Nanobody mutations against a bacterial helix-turn-helix regulator

A tryptophan, set in a helix beside an arginine and a leucine, is the landmark of this site on a bacterial helix-turn-helix transcriptional regulator. The binder is a nanobody of 122 residues. Every structure and outcome here is a computed estimate, and none has been measured.

Target sequence: MSSDRPGGKRVTEYLSQLVFAHILRGYLARSESYPAGWLRALADERIAPALRLMHTDPARPWQLAELAQAAAMSRSAFAGVFTSVAGVPPLTYLHQWRMRLAEQTLLQTDTPVSQMALSLGYASESAFSHAFKRETGIAPQTLPGRCPRAT

Starting nanobody: QVQLVESGGGSAQPGGSLRLSCAVSGSFVEVNRSGWFRQAPGKQRELVARIALEGDRPNYADSVKGRFTISRDNGWNTVYLQSNSLKPEDSAVYYCNVLITSPESIFPLIYWGQGTQVTVSS

Residues are numbered sequentially along each chain, not by an antibody scheme. Each step tests a binder mutation against the reference, the best design so far.

1. Is Ala52→Arg tolerated without loss of affinity? Prediction: No, much affinity is lost, and the starting design remains the reference. Ala52, in CDR2, rests against target Asp57. An arginine might seem a natural partner for that acid, but the variant cannot be placed reliably on the target. The long, positive side chain may be too large here, and target Arg60 is nearby.

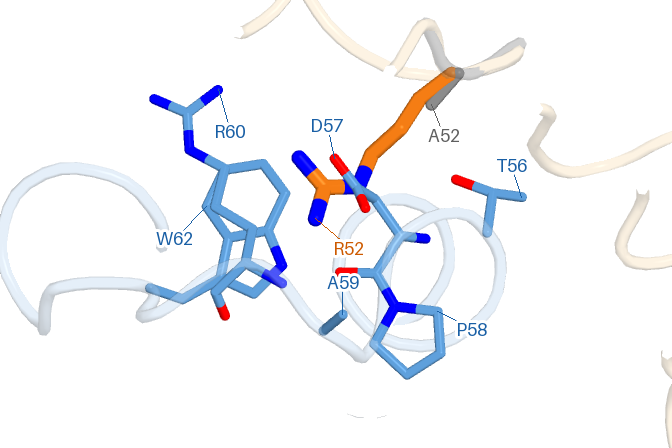
Ala52→Arg, laid onto the earlier pose near target Asp57 and Arg60, with the old side chain gray, the new one orange and target residues blue. Here and below, any dashes link polar atoms that lie close in one sampled model; the text follows the consensus of the predictions, so the two can differ.

2. Does Leu109→Thr strengthen the binder's hold on the target? Prediction: No, binding gets far weaker, and the mutation is dropped. Leu109, in CDR3, lies along a target helix at Gln104, Thr105 and Gln108. With threonine, the model finds no dependable binding arrangement. A shorter, more polar side chain presumably cannot cover this surface as leucine does.

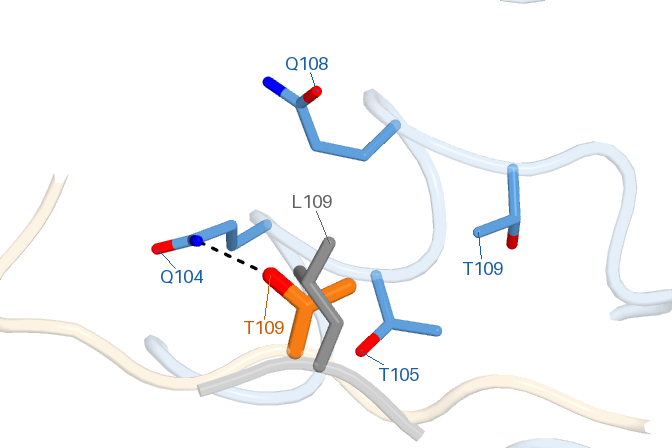
Leu109→Thr beside target Gln104, Thr105, Gln108 and Thr109.

3. Does Ile110→Phe weaken binding? Prediction: No, it strengthens it, and this variant becomes the reference. In CDR3, Ile110 sits against target Leu101, Met116 and Ser119, its backbone hydrogen-bonded to Thr105. Phenylalanine keeps all this and also reaches target Leu120, probably filling a hydrophobic hollow more completely. Elsewhere, binder Asn97 meets target Ser119 and binder Pro108 meets target Leu101, while binder Glu54 and Tyr111 loosen from target Thr56 and Thr109, respectively.

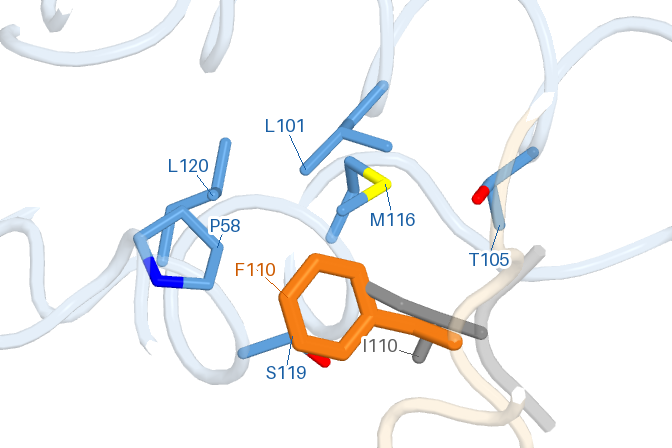
Ile110→Phe among target Leu101, Thr105, Met116, Ser119 and Leu120.

4. Would the Phe107→Leu variant bind more weakly than the reference, or more strongly? Prediction: More strongly, most likely, so Leu107 is carried forward. This CDR3 phenylalanine touches target Leu24, Tyr27, Tyr34, Trp97, Arg100, Leu101 and Gln104. Leucine retains only Tyr27, Trp97, Arg100 and Gln104, so the contacts alone do not explain the gain. Perhaps a smaller, still hydrophobic side chain lets the loop settle with less strain.

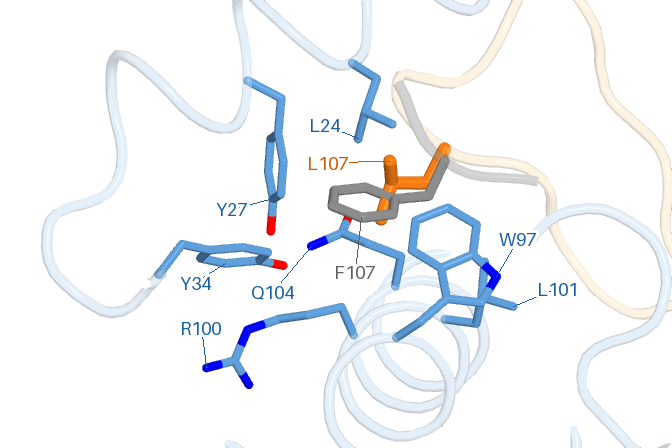
Phe107→Leu near target Tyr27, Trp97, Arg100 and Gln104.

5. In which direction does Asn32→Ser shift affinity? Prediction: Neither; affinity is likely about the same, and the reference stands. Asn32, in CDR1, leans on target Thr56, and serine does likewise. Either small polar side chain seems adequate for this contact.

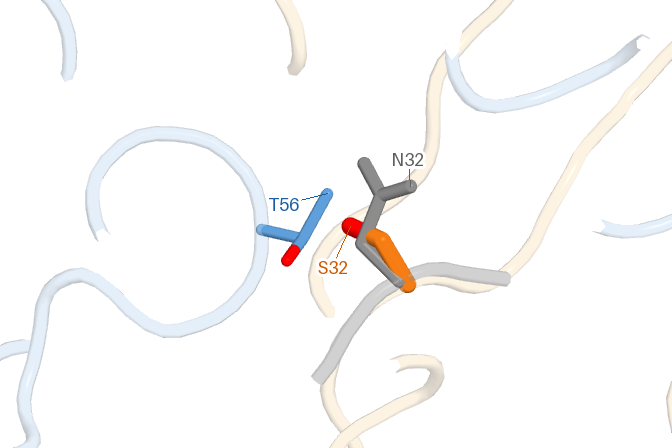
Asn32→Ser next to target Thr56.

6. Is the effect of Ala52→Tyr on affinity positive, negative or null? Prediction: Negative, so alanine stays. Tyrosine preserves the CDR2 contact with target Asp57 and adds one with Arg60, yet the extra contact does not pay. Together with the arginine result, this suggests that position 52 lies too close to the target loop to house a large side chain comfortably.

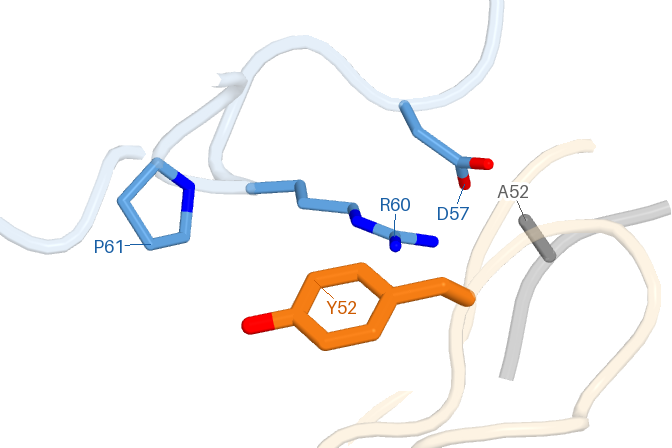
Ala52→Tyr beside target Asp57, Arg60 and Pro61.

7. Can the binder take Ile106→Leu without losing affinity? Prediction: Yes, with affinity essentially unchanged, and the reference keeps isoleucine. Ile106, in CDR3, lies against target Tyr27. Leucine holds that contact and extends to target Arg30. The isomers are similar in size and hydrophobicity, which may be all the tyrosine ring requires.

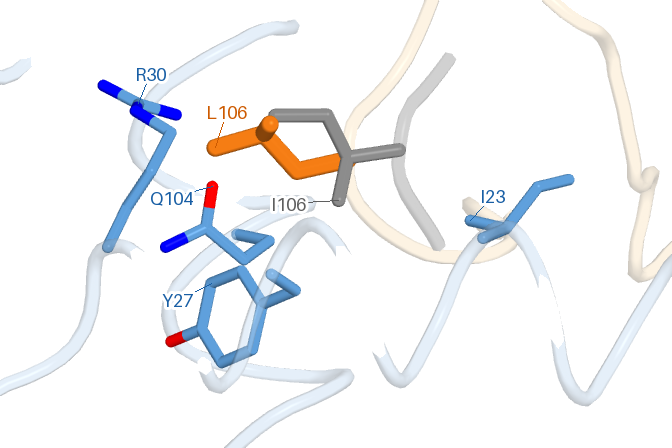
Ile106→Leu near target Tyr27 and Arg30.

8. Does Leu53→Asn tighten the hold on the target? Prediction: No, binding stays roughly where it was, and the mutation is not kept. Binder Leu53, in CDR2, only grazes target Arg5, and asparagine has no lasting partner. Binder Arg33 gains a contact with target Ala59, while binder Glu54 and Leu107 lose theirs with target Arg52 and Tyr27, respectively. Position 53 itself appears peripheral.

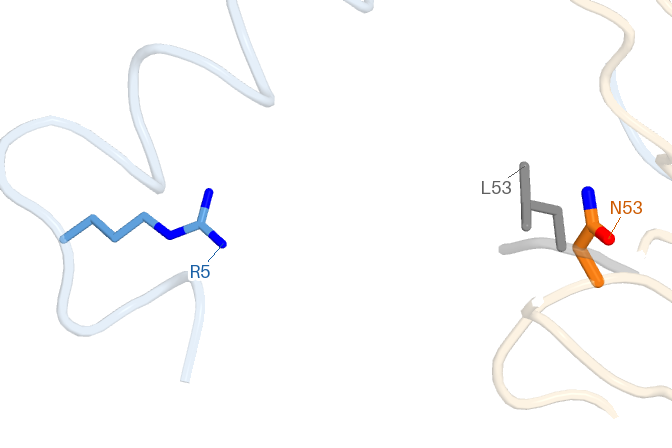
Leu53→Asn with target Arg5.

9. Does Arg33→Thr make binding weaker? Prediction: No, it makes it stronger, and the variant becomes the reference. Arg33, in CDR1, rests against target Asp57 without forming a salt bridge. Threonine hydrogen-bonds both to Asp57 and to the backbone of target Thr56. A short side chain with a well-placed hydroxyl apparently suits this spot better than a long, flexible one of complementary charge.

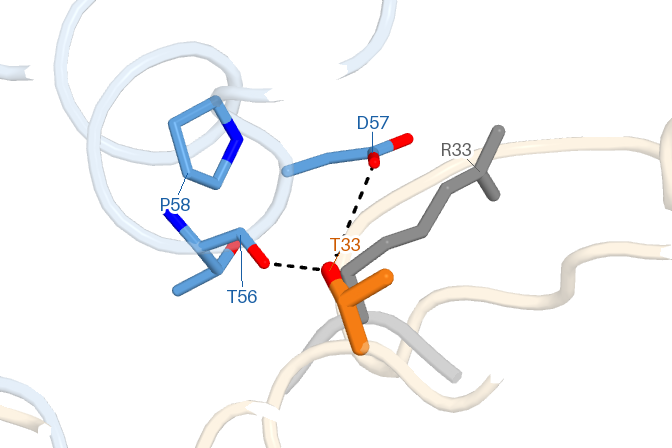
Arg33→Thr beside target Thr56, Asp57 and Pro58.

10. Would the Gly55→Ile variant bind more weakly or more strongly than the reference? Prediction: Probably neither, so glycine is retained. Gly55, in CDR2, makes only glancing contact with target Leu53, and isoleucine merely brushes target Asp57 and Arg60. The added hydrophobic bulk seems to find nowhere to bury itself.

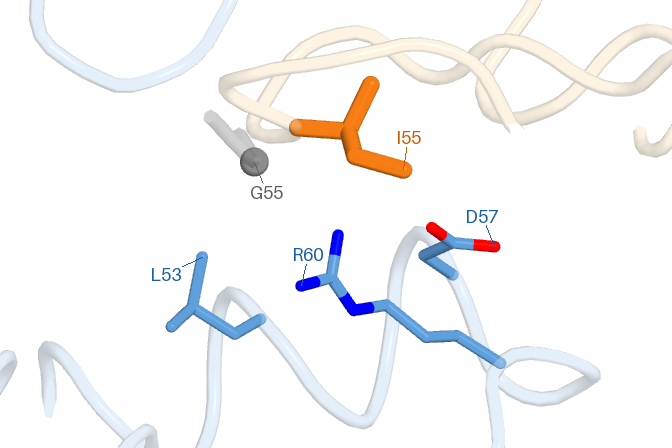
Gly55→Ile near target Leu53, Asp57 and Arg60.

11. Which way does Tyr111→Arg move affinity? Prediction: Neither way to any clear extent, and the reference stands. Both side chains at this CDR3 position just skim target Thr109. Binder Thr33 gains a backbone-to-backbone hydrogen bond with target Thr56, without evident benefit. Position 111 is probably too loosely engaged for the choice of ring or charge to matter.

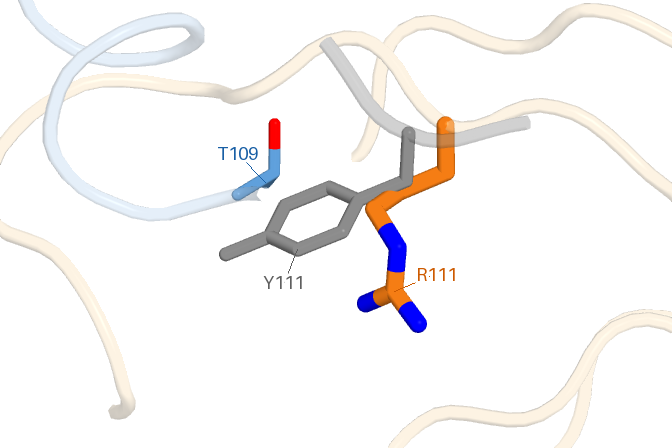
Tyr111→Arg next to target Thr109.

12. Is the effect of Glu104→Asp positive, negative or null? Prediction: Null, and glutamate stays. Binder Glu104, in CDR3, scarcely reaches target Gln108, and the shorter aspartate makes no persistent contact. Elsewhere, binder Arg57 comes near the similarly charged target Arg60. Shortening an acid that contributes so little plausibly costs little.

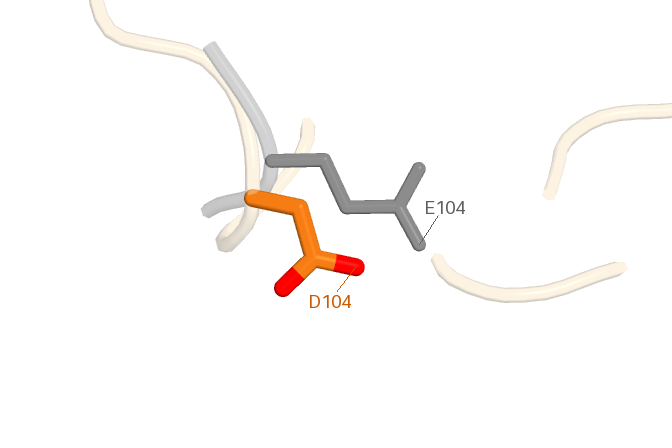
Pos­ition 104 of the binder with Glu104→Asp, where no target residue is close enough to be drawn.

13. Is Pro108→Asp tolerated with affinity intact? Prediction: No, affinity is lost, and proline is kept. Pro108, in CDR3, nestles against target Phe20, Trp97 and Leu101, whereas aspartate only fringes target His55 and Leu101. A charged group is likely unwelcome on this nonpolar patch, and proline may also help shape the loop. Binder Thr33 again gains a backbone-to-backbone hydrogen bond with target Thr56, which does not make up the loss.

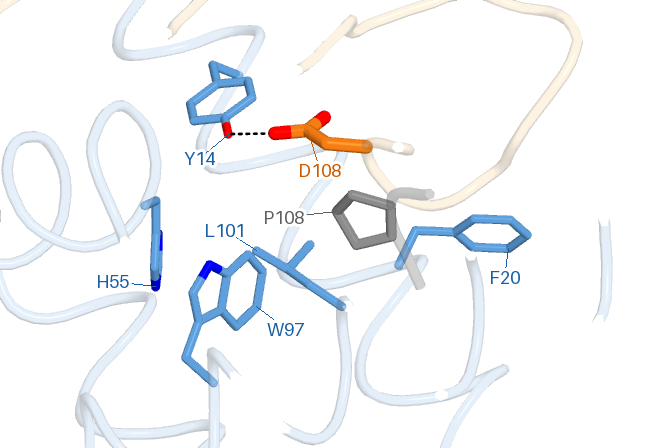
Pro108→Asp among target Phe20, His55, Trp97 and Leu101.

14. Does Glu54→Asn strengthen the grip on the target? Prediction: No, binding is about the same, and the reference is unchanged. In the reference, this CDR2 glutamate touches target Arg52 and Thr56, while asparagine keeps no stable contact. Binder Arg57 also approaches target Arg60, a like charge. The glutamate's contacts appear dispensable, perhaps because they include no salt bridge.

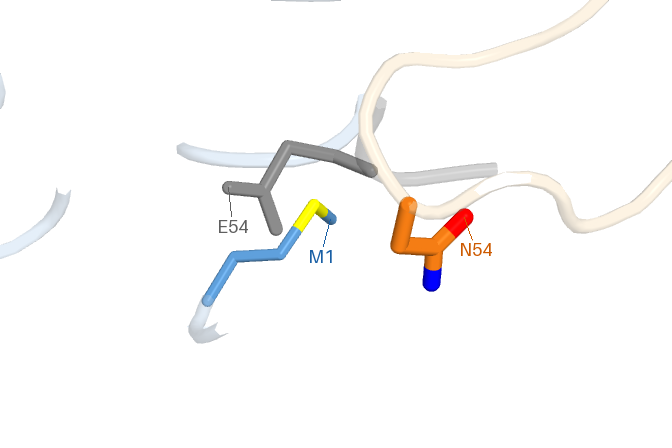
Glu54→Asn, with the old binder laid onto the new pose and target Met1 drawn.

15. Does Glu30→Asp weaken binding? Prediction: No, binding looks unaffected, and the mutation is not adopted. Glu30, in CDR1, lightly touches target Ser16, whereas aspartate sits against it and forms a hydrogen bond. Binder Arg57 once more draws near target Arg60. That repulsion may offset the new bond, or an exposed hydrogen bond may simply gain little over one with water.

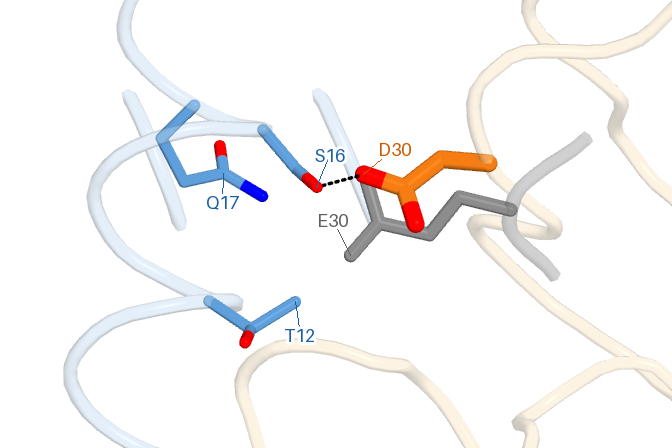
Glu30→Asp near target Thr12, Ser16 and Gln17.

The best design overall carries Arg33→Thr/Phe107→Leu/Ile110→Phe. It is predicted to bind far better than the starting nanobody, and its interface is modelled with confidence.

Final nanobody: QVQLVESGGGSAQPGGSLRLSCAVSGSFVEVNTSGWFRQAPGKQRELVARIALEGDRPNYADSVKGRFTISRDNGWNTVYLQSNSLKPEDSAVYYCNVLITSPESILPLFYWGQGTQVTVSS

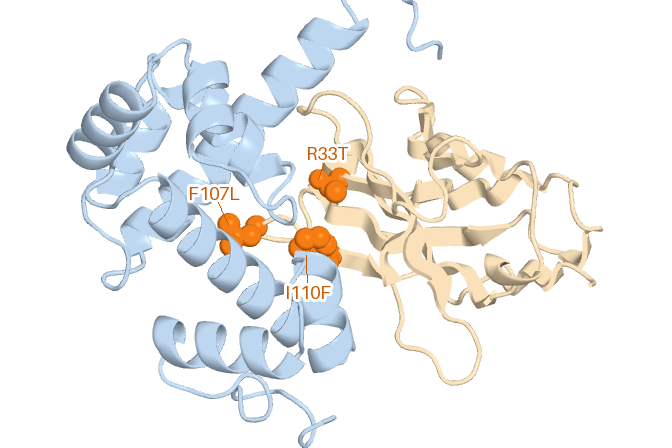
The whole final complex, with the target pale blue, the binder pale orange and the side chains that differ from the start as orange spheres.

What does this target want from a binder? The predictions favor a hydrophobic CDR3 stretch with each side chain sized to its place: leucine at 107 against target Trp97, Arg100 and Gln104; proline at 108 on Phe20, Trp97 and Leu101; leucine at 109 along Gln104, Thr105 and Gln108; and phenylalanine at 110 among Leu101, Met116 and Leu120. At target Thr56 and Asp57, they favor compact binder residues, with a hydrogen-bonding threonine at 33 and alanine at 52.

The model also places binder Phe37, Arg45 and Trp112 against target Leu118, hydrogen-bonds binder Asn97 and Trp112 to target Ser119, and pairs binder Asp56 with target Arg60 in a salt bridge, though no step tests these residues. Binder positions 30, 32, 53, 54, 55, 104, 106 and 111 accept the substitutions tried with little predicted effect. The predictions argue against bulk at 52, an acid at 108 and a short polar side chain at 109, and against assuming that more contacts mean tighter binding.